User: The target is a YkvA family protein from Bacteroidaceae.

Target sequence: MDNSKYNSSYSEKGLWEKIAKYAKKTGRGVVVNALKLYYAMALGVATPAQVAAIIGALGYFISPIDAVPDVLPGGLADDGGVLTLAVATLACCSDPKVVEAANAKASEWFD

Starting antibody Fv, numbered sequentially along each chain: VH: DVQLQESGPGLVKPSQSLSLTCSVTGYSIKSGNFQSWIRQFPGNKLEWMGYILDKGLQQFNPSLKSRFSITRDTSKNQFFLKLNSVTTEDTATYYCTRTSILINGMDFWGQGTSVTVSS VL: DIQLTQTTSSLSASLGDRVTISCRASQDISDIFNWYQQKPDGTVKLLIYYASNLHSGVPSRFTASGSGRDYSLAISNLEQEDIATYFCQQRDGNLFTFGGGTKLEIK

Here is the predicted structure of the unmutated complex.
């Protein structure tokens, strides 16, 4: 998956605002996936190629424009679908430290 | 209008602890950004000291790990540096920074505060 | 640990010149490579992120390129405000490291 066109859309502020939006909608899965991608970078677990993929996926997620890339599976994928695909394809996102950090942070909204 | 401002003593005696405060405006330190400390030695060398993201999510430069800590007071939007057992080699300008994970770099820097370690 | 070397510690040029500042990594690194400007008063700004991307608000006369071990920052049409020290930075795992800096003076 190539999300490179969204690299300029990402921001820390935008990420946390979007996460908070999904937390209000009981979107735990989307929140945890965004956090896995974020913490894979934050904890230094992601390789350079994985960082590029993560930046693209998070840039798409953060984008305030509701453009859905025509090449995504289903053609109706929302913000959460891009994150799910990225997490499923990136081994760094299953690192125990990453998973632990993501779930711990998510508990601030859901538990 | 993100601003970071260092404060603390400019002079510390050897073997004492250095404590500095970073006061943040323009964003909330709870929002998942890294809060980081960087120091610059005489002769311009920059050294990343460490970051804190959340309680329990901290990383330190291996050269400082046993002497250095970062803490936060999120209610005051402040974070802190503590460096124990200082020597004259800790004389430097200390910067607090925001580290953007998405850039893997420091997108906002404080103005820096000069600290001299001397008898 | 990855070391970044800026072999030129000081550089003089005239207004309007084009200069290039080099930074070399001790081994091949990713495009996680940034450039900073430190003004004489000590203020620091991010200029370039991910090897070649211009940070918001930075004049287009700043450009950068590089990959692997060799990275450079170029400044065209030098202006008085470009008097500063320029640092490169990379991240490997949990460690951020900086080059030694290149001080630019305008004669």
């Amino acid at each position: 998956m190539d999300n490179s066109k969204y690299n300029s859309s990402y921001s820390e502020k935008g990420l946390w605002e979007k996460i908070a939006k999904y937390a209000k909608k009981t979107g735990r899965g989307v929140v945890v996936n965004a956090l896995k991608l974020y913490y894979a970078m934050a904890l230094g677990v992601a390789t350079p190629a994985q960082v590029a993929a993560i930046i693209g996926a998070l840039g798409y997620f953060i984008s305030p424009i509701d453009a859905v890339p025509d090449v995504l599976p289903g053609g109706l994928a929302d913000d959460g679908g891009v994150l799910t695909l990225a997490v499923a394809t990136l081994a760094c996102c299953s690192d125990p430290k990453v998973v632990e950090a993501a779930n711990a942070k998510a508990s601030e909204w859901f538990d | 209008d993100v601003q970071l401002q260092e404060s603390g003593p400019g002079l510390v005696k050897p073997s004492q602890s250095l404590s500095l405060t970073c006061s943040v405006t323009g964003y909330s330190i709870k929002s998942g950004n890294f809060q980081s400390w960087i120091r610059q030695f005489p002769g311009n060398k920059l050294e990343w000291m460490g970051y804190i993201l959340d309680k329990g999510l901290q990383q330190f430069n291996p050269s400082l790990k046993s002497r250095f800590s970062i803490t936060r007071d999120t209610s005051k939007n402040q974070f802190f540096l503590k460096l124990n057992s200082v020597t004259t080699e800790d004389t430097a300008t200390y910067y607090c920074t925001r580290t953007s994970i998405l850039i893997n770099g420091m997108d906002f820097w404080g103005q820096g505060t000069s600290v001299t370690v001397s008898s | 640990d990855i070391q970044l070397t800026q072999t030129t510690s000081s550089l003089s040029a005239s207004l309007g010149d084009r200069v290039t500042i080099s930074c070399r990594a001790s081994q091949d690194i990713s495009d996680i490579f940034n450039w900073y400007q430190q003004k004489p008063d000590g203020t620091v700004k991010l200029l370039i992120y991910y090897a070649s991307n211009l940070h918001s608000g930075v004049p287009s006369r700043f450009t950068a390129s590089g990959s692997g071990r060799d990275y450079s920052l170029a400044i065209s049409n030098l202006e008085q405000e470009d008097i500063a020290t320029y640092f490169c930075q990379q991240r490997d795992g949990n460690l951020f490291t900086f080059g030694g800096g290149t001080k630019l003076e305008i004669k």

Expert: The structures and binding effects here are model predictions, so experiments might show something different.

User: What does heavy-chain Q58S do, in CDR-H2?

Expert: It ranks better and becomes the working design. Neither side chain holds a steady target contact, so the effect is probably indirect. Elsewhere, contacts form with target L15, L43 and the G44 backbone, while some with W16 and Y39 are lost.

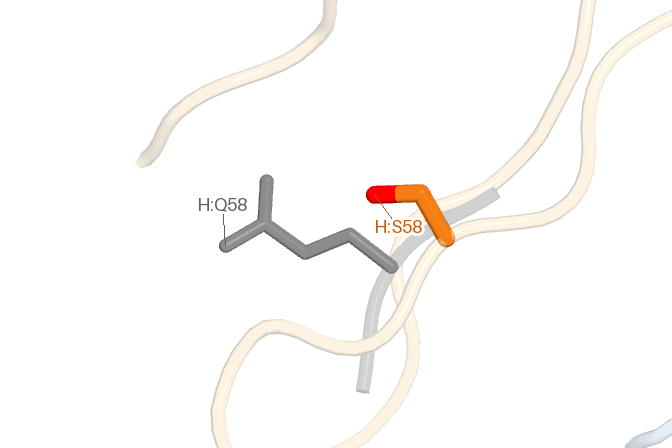
Heavy-chain Q58S has no target residue near enough to draw; close-ups show old side chains in gray, new ones in orange and target residues in blue. Throughout, dashed lines are the polar contacts of just the one model drawn; the text goes by what most predictions agree on, which may be fewer bonds.

User: How about heavy-chain I101L, in CDR-H3?

Expert: This candidate underperforms in silico. Leucine keeps the backbone hydrogen bond to target E12 and still rests against Y38 and A42, but loses M41. Light-chain R91 also loses its bond to target A42. Isoleucine's branching seems to fit this hydrophobic patch better.

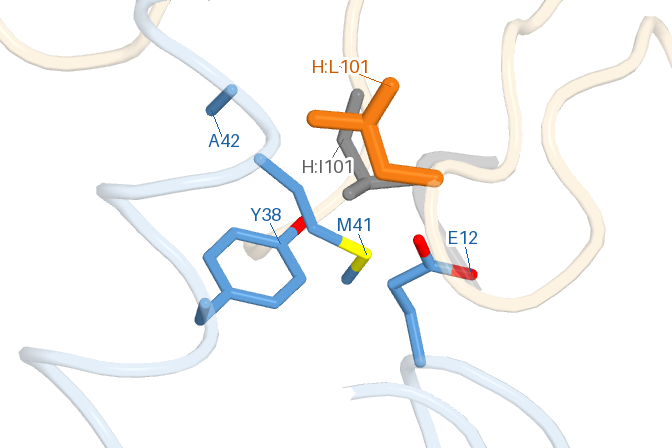
Heavy-chain I101L with target E12, Y38, M41 and A42.

User: And light-chain I32F, in CDR-L1?

Expert: It is expected to be a weaker binder. Isoleucine lies against target V51 and I55, whereas phenylalanine meets V51 and A52. Heavy-chain contacts also rearrange, losing ones with target E12, L15 and L43 and gaining Y39 and A101. The ring may be too bulky here.

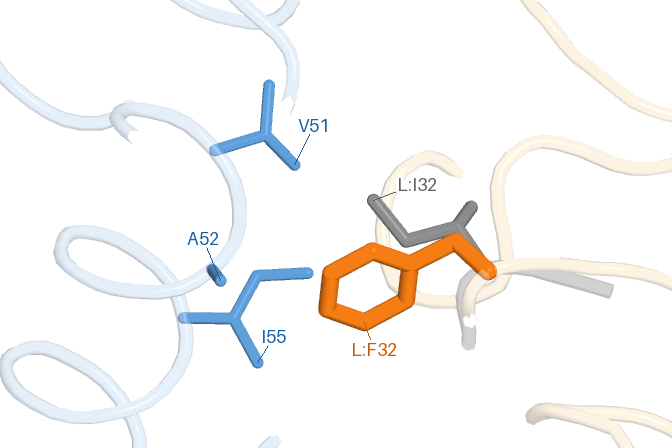
Light-chain I32F with target V51, A52 and I55.

User: What happens with light-chain R91Q, in CDR-L3?

Expert: It ranks far worse. Arginine hydrogen-bonds to the backbone of target M41 and A42, near a helix end, and with glutamine the complex cannot be placed reliably. A shorter, neutral side chain probably cannot serve those carbonyls as well.

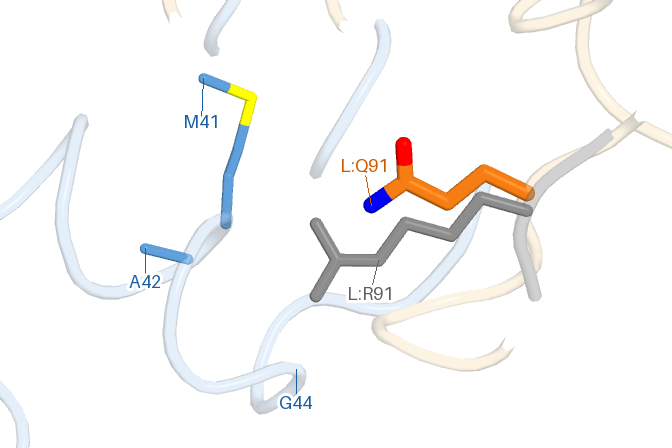
Light-chain R91Q, overlaid on the earlier design's pose, with target M41, A42 and G44.

User: What about heavy-chain S100E, in CDR-H3?

Expert: The swap is computed to be highly unfavorable. Serine sits against target E12 and hydrogen-bonds to it, while glutamate yields no dependable binding arrangement. Losing the hydroxyl likely hurts, compounded by putting one acid beside another.

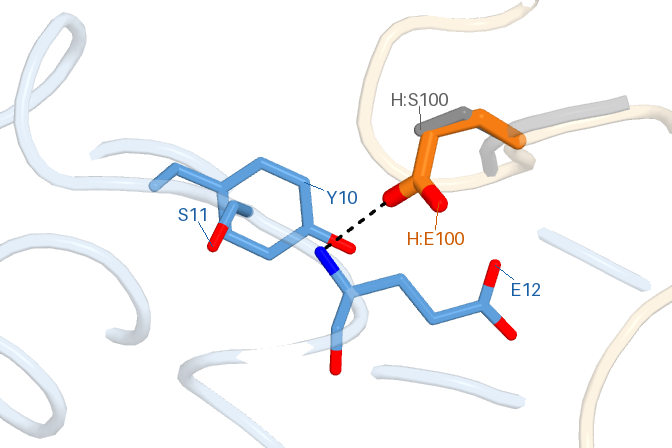
Heavy-chain S100E with target Y10, S11 and E12.

User: And a neutral residue there, heavy-chain S100N?

Expert: It ranks worse. Asparagine only grazes target E12, without serine's hydrogen bond, and light-chain N94 loses its bond to target G44. Polarity alone seems insufficient without the right geometry.

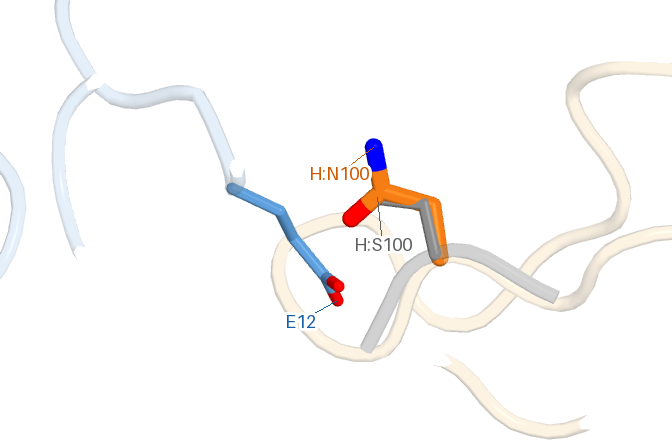
Heavy-chain S100N with target E12.

User: How does heavy-chain N33D fare, in CDR-H1?

Expert: It underperforms in silico. Asparagine rests against target E12, and aspartate puts a similar shape there with a negative charge, suggesting repulsion. The bond from light-chain N94 to target G44 also disappears.

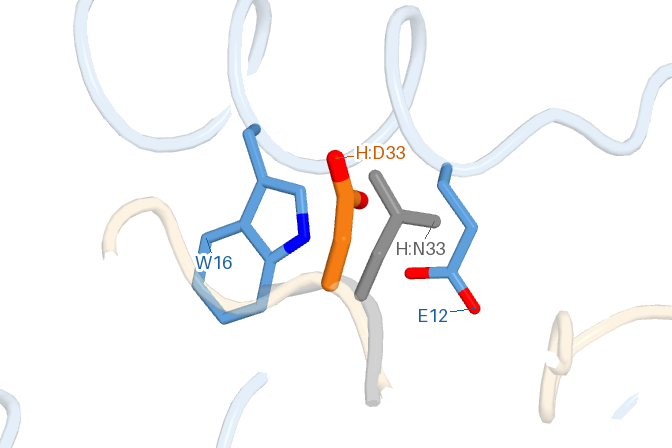
Heavy-chain N33D with target E12 and W16.

User: What does light-chain D31Q do, in CDR-L1?

Expert: This candidate is expected to be a stronger binder and becomes the working design. Aspartate has no lasting contact, while glutamine brushes target A52 and I55, a nonpolar surface that may prefer an uncharged neighbor. Heavy-chain L102 gains a backbone hydrogen bond to target Y10, though light-chain N94 loses its bond to target G44.

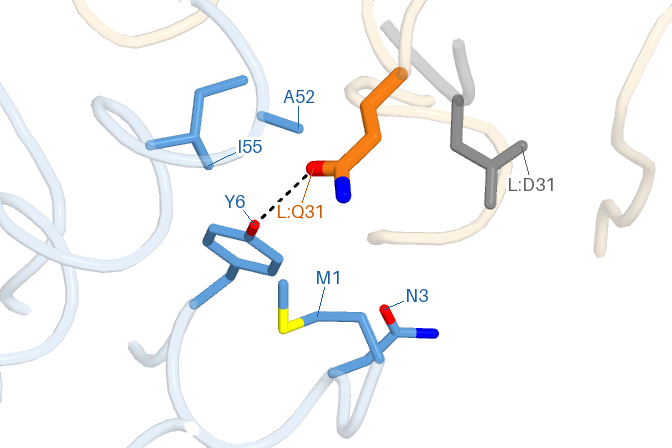
Light-chain D31Q with target M1, N3, Y6, A52 and I55.

User: What about heavy-chain S100G?

Expert: It is computed to be unfavorable. Glycine gives up the hydrogen bond and scarcely reaches target E12, although heavy-chain L53 gains contact with target Y39. Since larger and smaller replacements both fall short, serine's hydroxyl appears to be what matters.

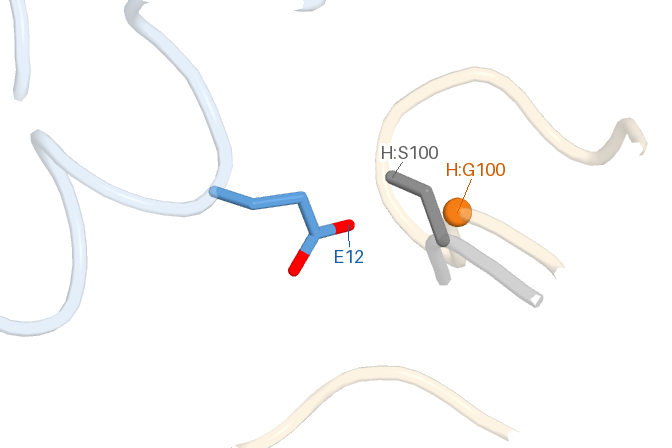
Heavy-chain S100G with target E12.

User: And heavy-chain Q59E, in CDR-H2?

Expert: It ranks far worse. Glutamine only skims target A42 and L43, yet glutamate leaves the binding arrangement uncertain. Such light contact does not explain so large a drop, though a charge beside nonpolar residues could be costly.

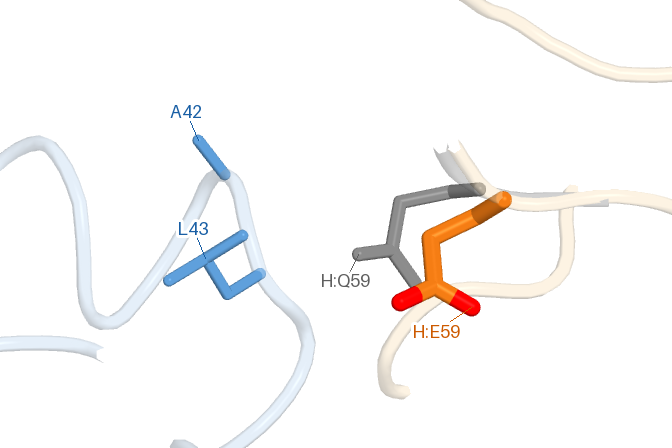
Heavy-chain Q59E, overlaid on the earlier design's pose, with target A42 and L43.

User: How about heavy-chain L53E, in the same loop?

Expert: It is expected to be a much weaker binder. Leucine nestles against target L43, and with glutamate no trustworthy complex emerges. The swap likely trades hydrophobic contact for a charge that is hard to bury.

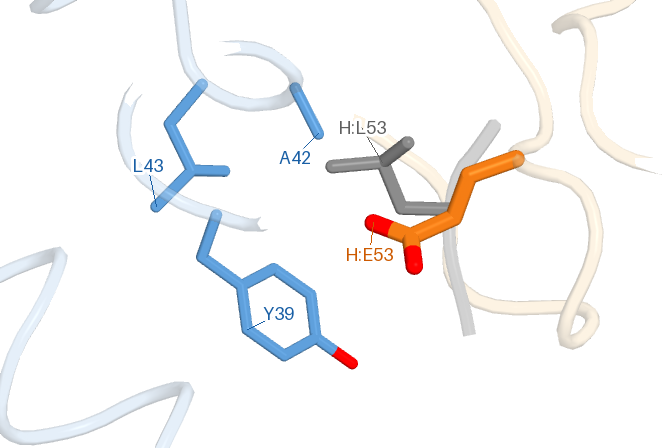
Heavy-chain L53E with target Y39, A42 and L43.

User: What happens with heavy-chain L102E, in CDR-H3?

Expert: It underperforms badly in silico. Leucine lies among target Y10, S11, E12, L15 and Y38, with its backbone hydrogen-bonded to Y10 and E12. The glutamate variant cannot be placed with confidence, plausibly because this site is largely nonpolar and already borders an acid.

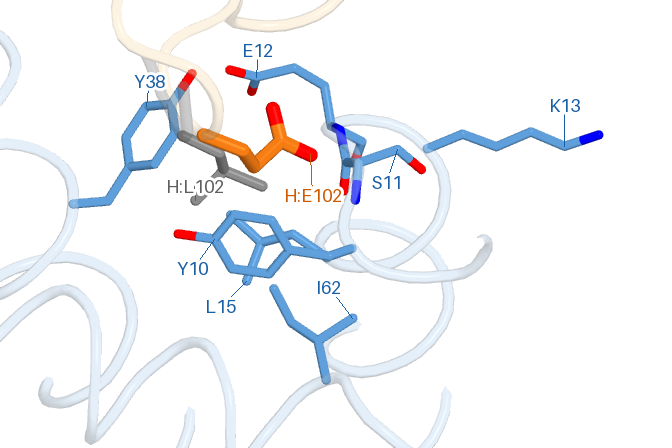
Heavy-chain L102E, overlaid on the earlier design's pose, with target Y10, S11, E12, K13, L15, Y38 and I62.

User: And heavy-chain F34A, in CDR-H1?

Expert: It ranks far better and is carried into the working design. Phenylalanine leans on target Y38, while alanine makes no steady contact. However, heavy-chain S31 regains a backbone hydrogen bond to target W16, and heavy-chain I103 now meets target Y10. Removing the ring may let the neighboring loops settle more closely.

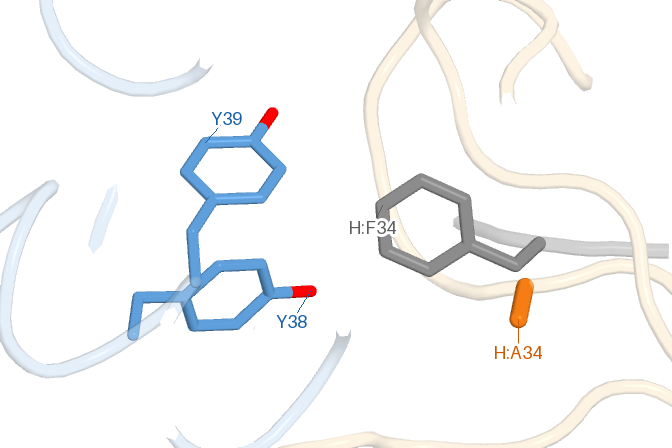
Heavy-chain F34A with target Y38 and Y39.

User: What about heavy-chain K30S, also in CDR-H1?

Expert: It ranks about the same, so the working design keeps lysine. Both residues make only glancing contact with target K105, suggesting that this position contributes little.

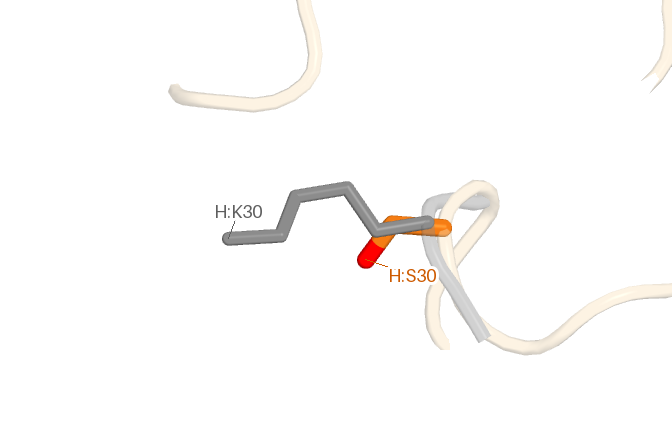
Heavy-chain K30S, with no target residue near enough to draw.

User: How does heavy-chain D54Y fare, in CDR-H2?

Expert: It is computed to be highly unfavorable. Aspartate hydrogen-bonds to target Y39 and forms a salt bridge with K105, despite the nearby acid E108. Tyrosine instead lies against target E12 and W16 in a shifted pose. Heavy-chain L102 gains target M41 and I55, but heavy-chain S31 loses its bond to target W16, and heavy-chain N33 and S100 lose their hold on target E12. The aspartate probably anchors the binder's orientation.

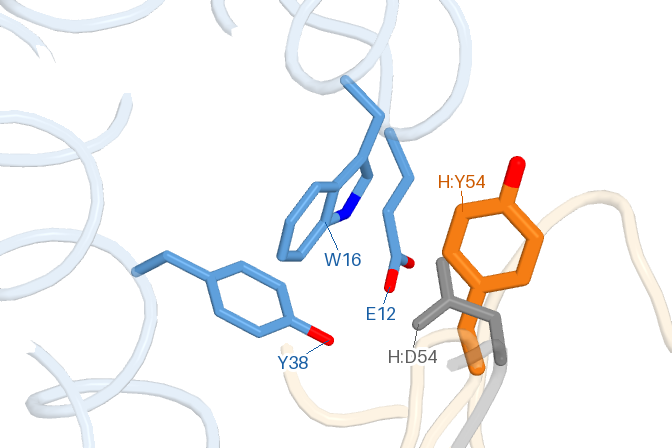
Heavy-chain D54Y, with the old binder overlaid on the new pose, beside target E12, W16 and Y38.

User: And light-chain N53F, in CDR-L2?

Expert: It performs about equally in silico and is not kept. Asparagine touches target Y6, whereas phenylalanine finds no steady partner, and light-chain Q31 loses contact with target I55. These contacts appear dispensable.

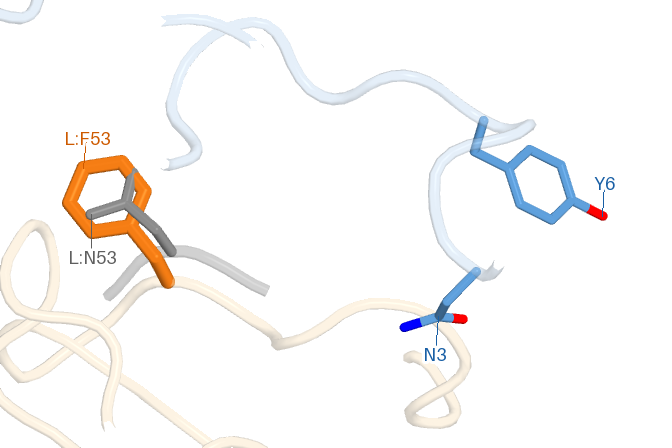
Light-chain N53F with target N3 and Y6.

User: What does heavy-chain N33H do?

Expert: It is computed to be roughly neutral, so asparagine stays. Histidine rests against target E12 just as asparagine does. This fits the idea that aspartate's problem is its charge, since a larger side chain is tolerated.

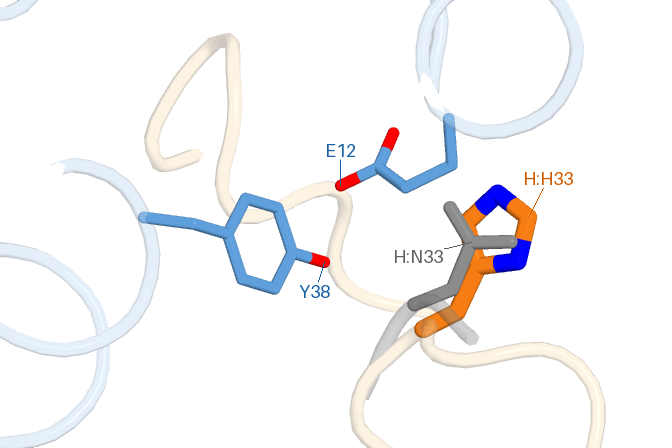
Heavy-chain N33H with target E12 and Y38.

User: Which design comes out best overall?

Expert: The one combining heavy-chain Q58S and F34A with light-chain D31Q. It ranks far better than the start, and its interface is predicted with confidence.

Final sequences: VH: DVQLQESGPGLVKPSQSLSLTCSVTGYSIKSGNAQSWIRQFPGNKLEWMGYILDKGLSQFNPSLKSRFSITRDTSKNQFFLKLNSVTTEDTATYYCTRTSILINGMDFWGQGTSVTVSS VL: DIQLTQTTSSLSASLGDRVTISCRASQDISQIFNWYQQKPDGTVKLLIYYASNLHSGVPSRFTASGSGRDYSLAISNLEQEDIATYFCQQRDGNLFTFGGGTKLEIK

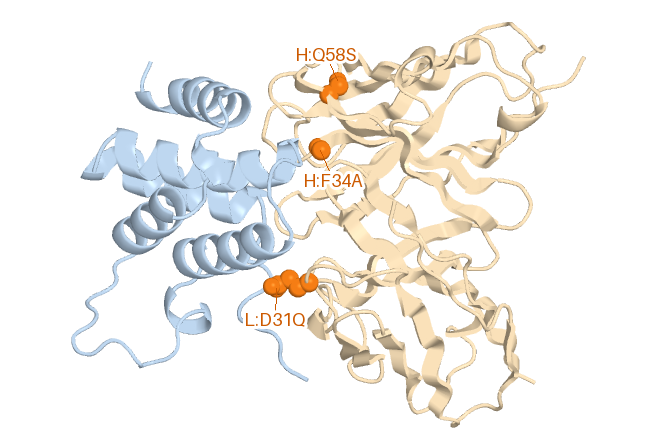
The final complex, with the target pale blue, the binder pale orange and side chains that differ from the start as orange spheres.

User: What does this target want from a binder?

Expert: The predictions favor a hydrophobic center held by well-placed polar anchors. Heavy-chain I101 covers target Y38, M41 and A42, and heavy-chain L102 lies among target Y10, L15, Y38 and L58. Leucine at heavy-chain 53 and isoleucine at light-chain 32 suit the neighboring nonpolar surfaces. The anchors are serine at heavy-chain 100 for target E12, aspartate at heavy-chain 54 for target Y39 and K105, and arginine at light-chain 91 for the backbone of target M41 and A42.

Around these, the predictions favor alanine at heavy-chain 34, serine at heavy-chain 58, and neutral glutamine at light-chain 31 and heavy-chain 59. They disfavor acids near target E12 or the A42 and L43 patch, an aromatic ring at light-chain 32 or heavy-chain 34 or 54, and even the modest change to leucine at heavy-chain 101.